Biochemist: What is the target, and where is the site?

Structural biologist: It is a single-stranded DNA binding protein from the red algal family Acrochaetiaceae, possibly just one domain. The site spans several aromatic-rich strands and their neighboring loops. All complexes here are modeled, so every binding outcome is a prediction, not a measurement.

Biochemist: The target sequence is: MNFCFLTAQIATWPEKYISKKGKLFTHFFIRVPNPKKGNPFFYIHASARQETALQLINWYARGDYILLEGHLRLNMSANRNYHLELNILRESPLVLEL

The starting binder, a nanobody, is: DVQLQESGGGSVQAGGSLTLSCTASGLTGRIAIMGWYRQAPGKERELIATILDSGAKIYKDSVQGRFIITRDNTGDNTKSTVTLQMNRLKPEDTAVYYCNTVLDPNGRQTWGQGTRVTVSS

A model of the two together, with the target as the first chain:
């Protein structure tokens, strides 16, 4: 079973996209918070469909912390181009309160 | 302040090629993400090609194999240039193309002013 539960920060705005089949879709970047000094964040391409996409587009902003459930994929394209993608199934806000 | 300068837009016949360039300057951190969005008249802005600081490249499916993103740095984090080689252009590639950056660690996202690309049949 390929299932991932991840806390992350939204790094770019979730943009609205309509597929050729007329389905609502979004993709954006998230980053994994890394408290280690001098280390960059890890950036992951994230995508969602239909209802989950609508929630991400409407209720979340760049900079928000978020809990994500979904499938993690390692995509490979021509010329040894690899990247991680999280296909989001469910989102929840990560509230940083006292 | 980060400043983005885009160039290379213009008009071309279908099947032709164009190369877009974007130079980021005034950097106050390292560039984590740099890439290109586009917006056609009456359509949503869409991400078309991106390069991460890891070297990973991400392309929209409709441009995969036709567009090539590359990044060149000056050897520090004060200046960076990204190019988008656009081959086998189609009328549906007609749009304003925007360069975009995300900086580490502050997470600030910066947009260029856009460069117009027109592909005629």
């Amino acid at each position: 079973m390929n299932f991932c539960f991840l806390t992350a920060q939204i790094a770019t705005w979730p943009e609205k996209y309509i597929s050729k089949k007329g389905k609502l879709f979004t993709h954006f970047f998230i980053r994994v918070p890394n408290p280690k000094k001098g280390n960059p964040f890890f950036y992951i391409h994230a995508s969602a469909r239909q209802e989950t996409a609508l929630q991400l587009i409407n209720w979340y902003a760049r900079g928000d912390y978020i809990l994500l459930e979904g499938h993690l994929r390692l995509n490979m394209s021509a010329n040894r181009n690899y990247h991680l993608e999280l296909n989001i199934l469910r989102e929840s806000p990560l509230v940083l309160e006292l | 302040d980060v400043q983005l300068q885009e160039s290379g837009g213009g008009s071309v016949q279908a099947g032709g090629s164009l190369t877009l360039s974007c130079t980021a300057s005034g950097l106050t951190g390292r560039i984590a993400i740099m890439g290109w969005y586009r917006q056609a008249p009456g359509k949503e802005r869409e991400l078309i090609a991106t390069i991460l600081d890891s070297g990973a490249k991400i392309y929209k499916d409709s441009v995969q194999g036709r567009f090539i993103i590359t990044r060149d740095n000056t050897g520090d984090n004060t200046k960076s240039t990204v190019t988008l080689q656009m081959n086998r252009l189609k009328p549906e590639d007609t749009a304003v193309y925007y360069c975009n950056t995300v900086l580490d660690p502050n997470g600030r996202q910066t947009w260029g002013q856009g460069t117009r690309v027109t592909v005629s049949s």

Numbering is sequential along each chain, with no antibody scheme, and all swaps are in the binder. What about aspartate 53 to histidine, isoleucine 58 to phenylalanine and glycine 107 to aspartate?

Structural biologist: That mutant ranks far lower than the start, with no reliable pose. In CDR2, Asp53 has no steady partner, but Ile58 lies against target Phe29, His45 and His83, where a ring may crowd. In CDR3, Gly107 hydrogen-bonds to target Arg62 through the backbone, which a side chain could strain.

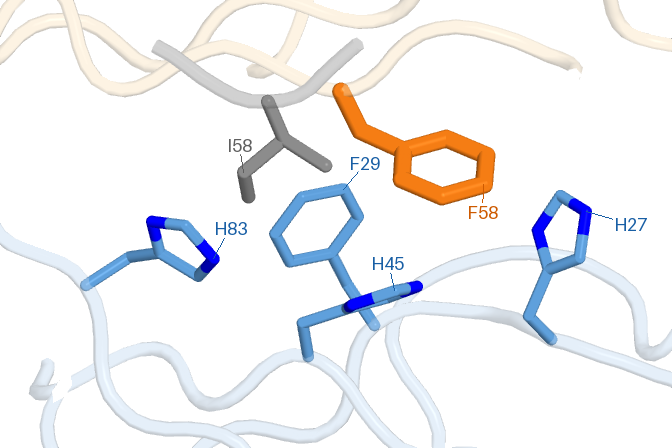
Isoleucine 58 to phenylalanine near target Phe29, His45 and His83, with old side chains gray, new ones orange and target residues blue. Each close-up shows one of several predicted models, with close polar atoms joined by dashes; the discussion ignores those that don't recur across predictions.

Biochemist: Alanine 32 to leucine, isoleucine 33 to phenylalanine and leucine 103 to methionine?

Structural biologist: Far lower, and the placement is uncertain. In CDR1, Ala32 and Ile33 both rest on target Tyr43, and Ile33 also meets Phe29. Enlarging both may overfill that space; Leu103 is peripheral.

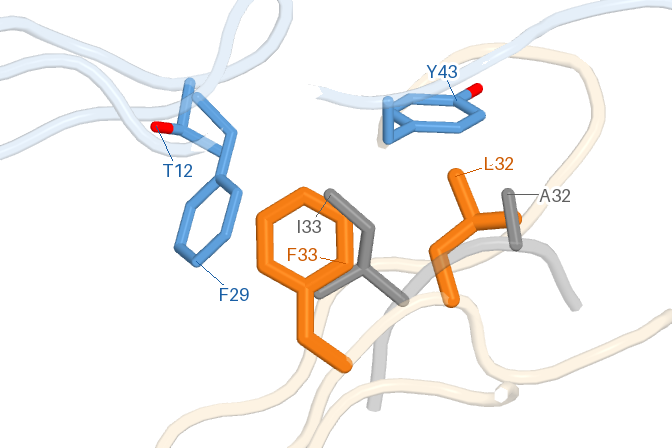
Isoleucine 33 to phenylalanine and alanine 32 to leucine, beside target Phe29 and Tyr43.

Biochemist: Alanine 32 to phenylalanine, tyrosine 59 to asparagine and aspartate 104 to phenylalanine?

Structural biologist: The ranking drops steeply, without a dependable pose. Asp104 forms a salt bridge with target Arg31 and a hydrogen bond with Tyr43; phenylalanine can make neither. Position 32 also gains bulk beside that tyrosine, while Tyr59 has no steady contact to lose.

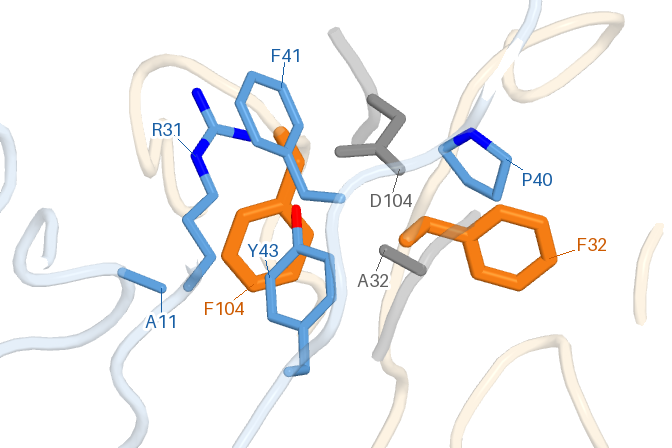
Aspartate 104 and alanine 32 to phenylalanine, near target Arg31, Phe41 and Tyr43.

Biochemist: Isoleucine 33 to leucine, leucine 52 to isoleucine and aspartate 104 to asparagine?

Structural biologist: This ranks lower, with no trustworthy pose. Asparagine keeps aspartate's shape but lacks the charge that pairs with target Arg31. The other swaps move branch points against target Phe29, so they could also contribute.

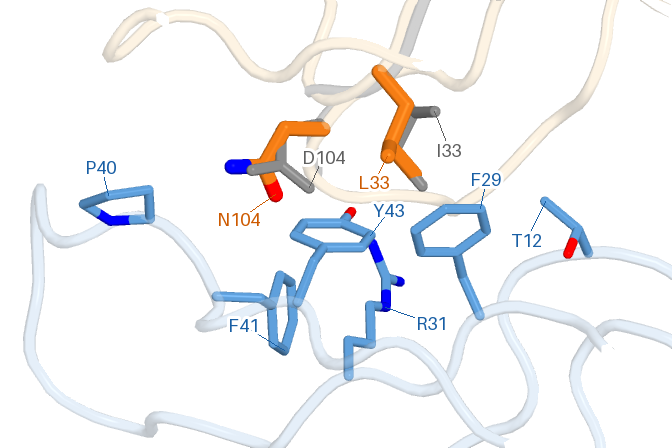
Aspartate 104 to asparagine and isoleucine 33 to leucine, near target Phe29, Arg31 and Tyr43.

Biochemist: Lysine 57 to asparagine, leucine 103 to threonine and aspartate 104 to arginine?

Structural biologist: It lands far lower and finds no convincing placement. Lys57 and Leu103 only graze the target, so the likeliest cause is a positive charge replacing the partner of target Arg31.

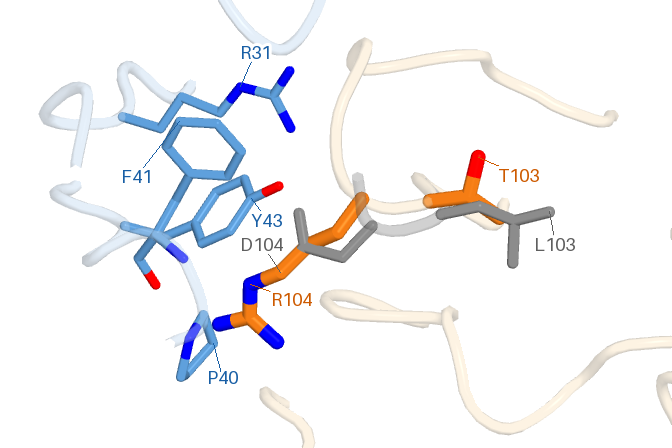
Aspartate 104 to arginine and leucine 103 to threonine, near target Arg31 and Tyr43.

Biochemist: Threonine 50 and leucine 52 to methionine, with isoleucine 58 to glutamine?

Structural biologist: Another far lower ranking, with the pose unresolved. All three original side chains touch target Phe29. Longer, more flexible replacements, one of them polar, probably cover that ring less well.

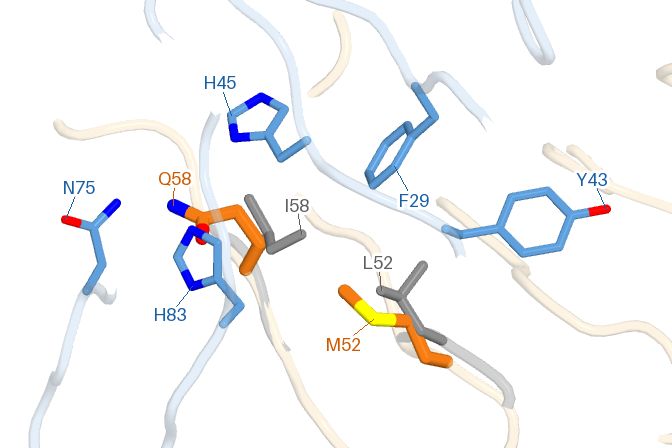
Isoleucine 58 to glutamine and leucine 52 to methionine, near target Phe29, His45 and His83.

Biochemist: Alanine 56 to serine, lysine 57 to isoleucine and glutamine 109 to glutamate?

Structural biologist: This ranks higher and becomes the current lead. Ser56 keeps alanine's contact with target His83, and its hydroxyl allows a new hydrogen bond to His45. Glu109 gives up glutamine's contact with target Thr12 but forms a salt bridge with Arg62. Ile57 stays marginal. The pose also shifts: binder Arg30 bonds to the target's Phe41 backbone, Ile33 reaches target Thr12, Ile58 trades target His83 for His27, and Thr50 leaves target Phe29. No single swap can take the credit.

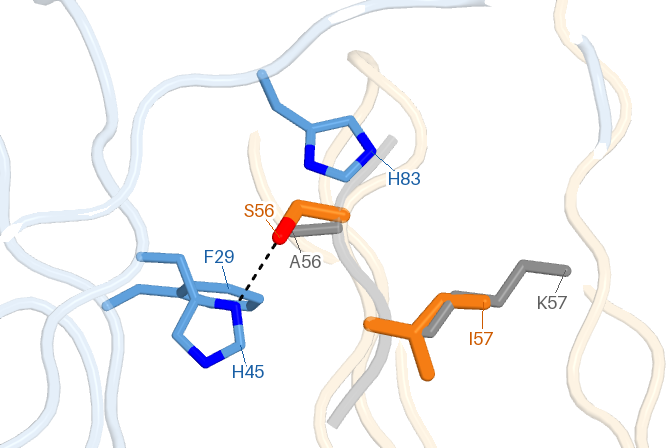
Alanine 56 to serine and lysine 57 to isoleucine, near target Phe29, His45 and His83.

Biochemist: On that lead, alanine 32 to serine, serine 56 to tyrosine and valine 102 to leucine?

Structural biologist: The mutant ranks lower, despite new contacts. Ser32 adds a hydrogen bond to target Tyr43, Leu102 leans on the same ring, and Tyr56 spreads over target Phe29 and Ser77 while keeping His45 and His83. However, binder Arg30 and Pro105 lose their hydrogen bonds to target Phe41 and Arg31, and Leu52 leaves target Tyr43. The added bulk may displace better interactions.

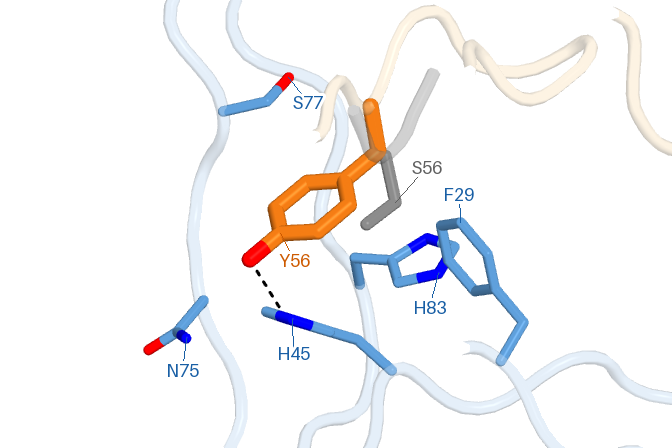
Serine 56 to tyrosine, beside target Phe29, His45, Ser77 and His83.

Biochemist: Arginine 30 to lysine, alanine 32 to arginine and glutamate 109 to leucine?

Structural biologist: These rank higher, and all three carry into the current lead. Arg32 keeps alanine's contact with target Tyr43 and is long enough to take over the Phe41 backbone bond from position 30, where lysine only brushes target Asn39. Leu109 sacrifices the salt bridge but lies against both target Arg62 and Trp13, whose broad ring suits a hydrophobic partner. Framework Tyr37 also meets that tryptophan, and Thr50 regains target Phe29.

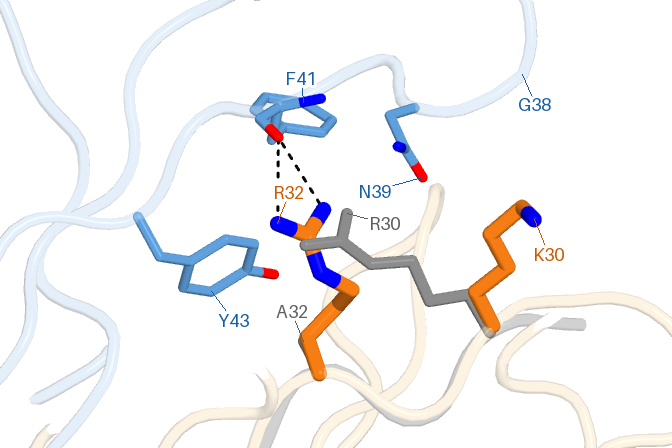
Alanine 32 to arginine and arginine 30 to lysine, near target Asn39, Phe41 and Tyr43.

Biochemist: From there, isoleucine 33 to valine, tyrosine 59 to phenylalanine and glycine 107 to isoleucine?

Structural biologist: The rank falls sharply, and no pose is credible. Valine may be too short to span target Thr12, Phe29 and Tyr43 as Ile33 does. A branched residue at 107 could disturb the backbone bond to target Arg62. Tyr59 contributes little contact.

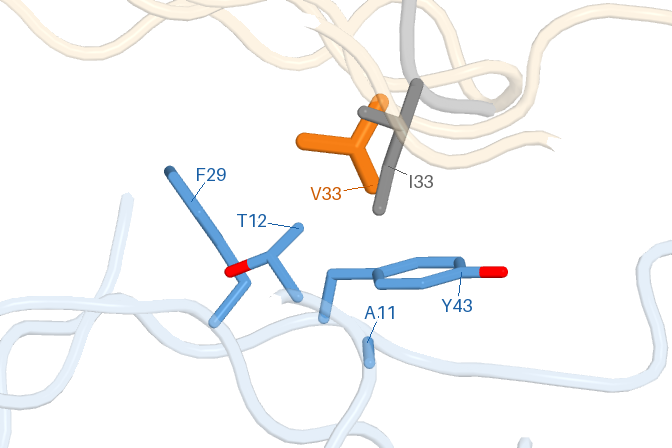
Isoleucine 33 to valine, among target Thr12, Phe29 and Tyr43.

Biochemist: Arginine 32 to lysine, threonine 50 to isoleucine and aspartate 104 to histidine?

Structural biologist: Much lower than the current lead, with an uncertain pose. Histidine lacks the negative charge for target Arg31 and may fit poorly against Pro40, Phe41 and Tyr43. Lysine may miss arginine's backbone bond, and isoleucine adds bulk at target Phe29.

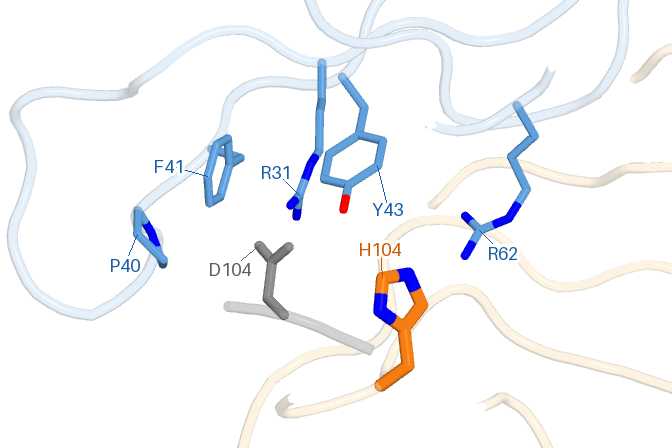
Aspartate 104 to histidine, near target Arg31, Pro40, Phe41 and Tyr43.

Biochemist: Arginine 32 to methionine, with proline 105 and arginine 108 to glutamine?

Structural biologist: It ranks far lower and cannot be placed confidently. Methionine's side chain cannot donate the hydrogen bond to target Phe41. Pro105 touches target Pro40 and bonds to Arg31 through the backbone, so losing its rigidity may loosen CDR3. Arg108 only skims the target.

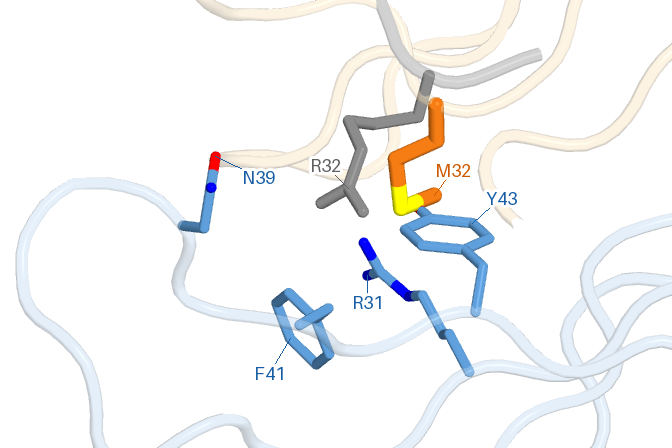
Arginine 32 to methionine, beside target Asn39, Phe41 and Tyr43.

Biochemist: Leucine 52 to isoleucine, isoleucine 57 to threonine and aspartate 104 to serine?

Structural biologist: This one ranks lower. Ile52 keeps leucine's contacts and Thr57 remains marginal, but short, neutral Ser104 retains none of aspartate's partners. The pose shifts, and although binder Lys60 gains a salt bridge to target Glu15, Arg32 loses its backbone bond and Tyr37 leaves target Trp13. That suggests Asp104 helps anchor the whole arrangement.

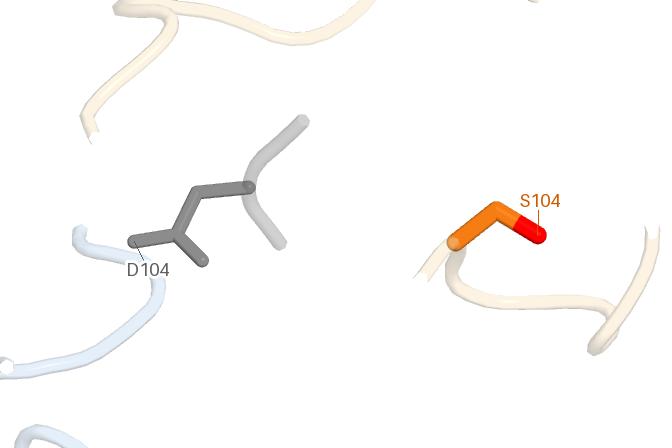
Aspartate 104 to serine, with no target residue close enough to draw.

Biochemist: Isoleucine 33 to glycine, serine 56 to alanine and tyrosine 59 to arginine?

Structural biologist: The result is far lower, with no dependable placement. Glycine removes the side chain between target Phe29 and Tyr43, and alanine removes the hydroxyl facing His45. Both seem more consequential than replacing peripheral Tyr59.

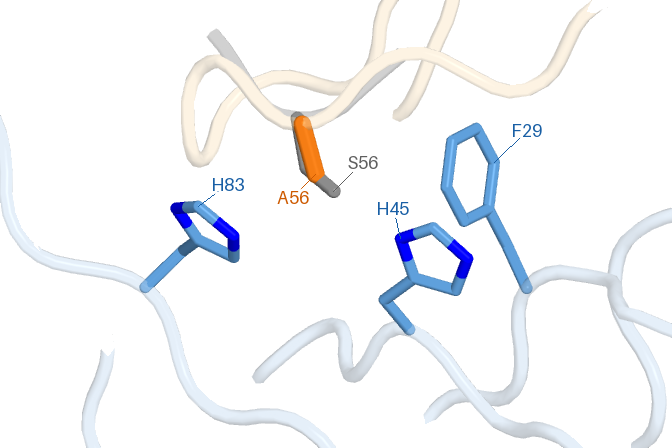
Serine 56 to alanine, near target Phe29, His45 and His83.

Biochemist: Isoleucine 33 and leucine 52 to phenylalanine, with proline 105 to alanine?

Structural biologist: Far lower again, and the pose is unclear. Ile33 and Leu52 share target Phe29 and Tyr43, where two extra rings may not fit. Alanine could also relax the loop next to binder Asp104.

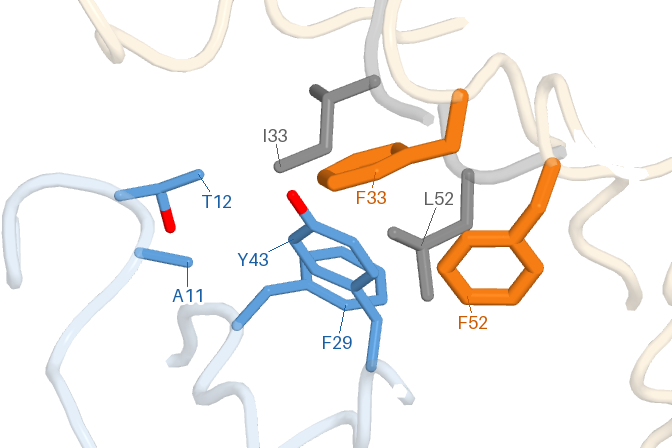
Isoleucine 33 and leucine 52 to phenylalanine, against target Phe29 and Tyr43.

Biochemist: Isoleucines 33 and 57 to leucine, with valine 102 to isoleucine?

Structural biologist: Mild as they look, they rank far lower, without a reliable pose. Only Ile33 has substantial target contacts, so its exact branching may matter, but the contacts do not explain so large a drop.

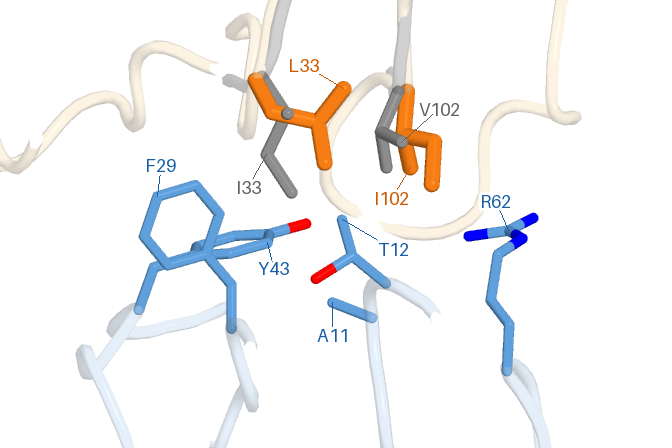
Isoleucine 33 to leucine and valine 102 to isoleucine, near target Thr12, Phe29 and Tyr43.

Biochemist: Lysine 30 to aspartate, asparagine 106 to proline and leucine 109 to glutamine?

Structural biologist: That ranks lower. Positions 30 and 106 make little contact before or after. Polar Gln109 keeps target Arg62 but loses Trp13, and binder Tyr37, Leu47 and Thr50 lose their contacts with target Trp13, Glu15 and Phe29, respectively. Leucine plausibly helps hold this edge together.

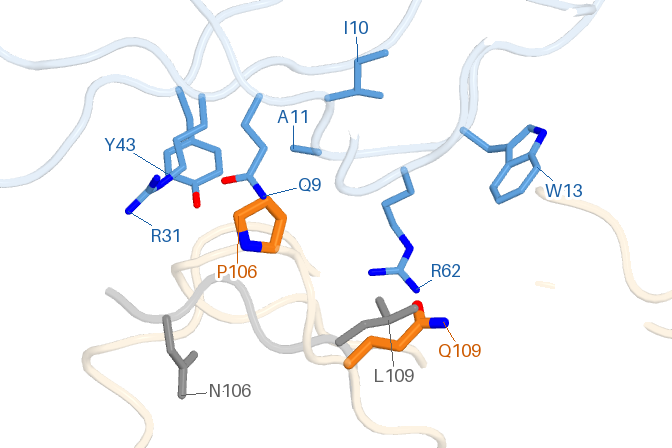
Leucine 109 to glutamine and asparagine 106 to proline, near target Trp13, Arg31 and Arg62.

Biochemist: Which design ranks highest overall?

Structural biologist: The one carrying Lys30, Arg32, Ser56, Ile57 and Leu109. It ranks far higher than the start, with a confidently predicted interface.

Its sequence is: DVQLQESGGGSVQAGGSLTLSCTASGLTGKIRIMGWYRQAPGKERELIATILDSGSIIYKDSVQGRFIITRDNTGDNTKSTVTLQMNRLKPEDTAVYYCNTVLDPNGRLTWGQGTRVTVSS

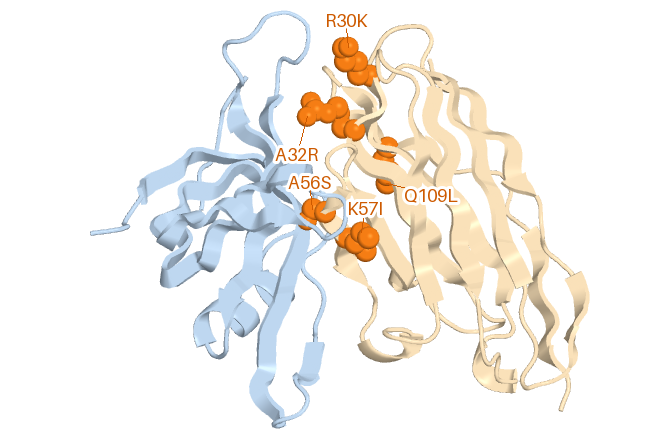
The whole final complex, with the target pale blue, the binder pale orange and side chains that differ from the start as orange spheres.

Biochemist: What does this target want from a binder?

Structural biologist: Every mutant combines swaps, so individual preferences are inferred. The predictions favor medium-sized aliphatic side chains, Ile33, Leu52 and Ile58, around target Phe29, with the first two also covering Tyr43 and compact Thr50 alongside. They favor a negative charge at 104 for target Arg31, with Pro105 and Gly107 supplying backbone bonds.

Around that core, they favor a long hydrogen-bond donor at 32 for the target's Phe41 backbone, a small hydroxyl at 56 for His45, and a hydrophobic residue at 109 for Trp13. Framework Tyr37, Leu47 and Asp61 extend the interface to target Trp13, Glu15 and Tyr17.

Avoid removing the charge at 104, reshaping Ile33, replacing Pro105 or Gly107, and crowding target Phe29 with aromatic rings. Every mutant that does any of these ranks lower.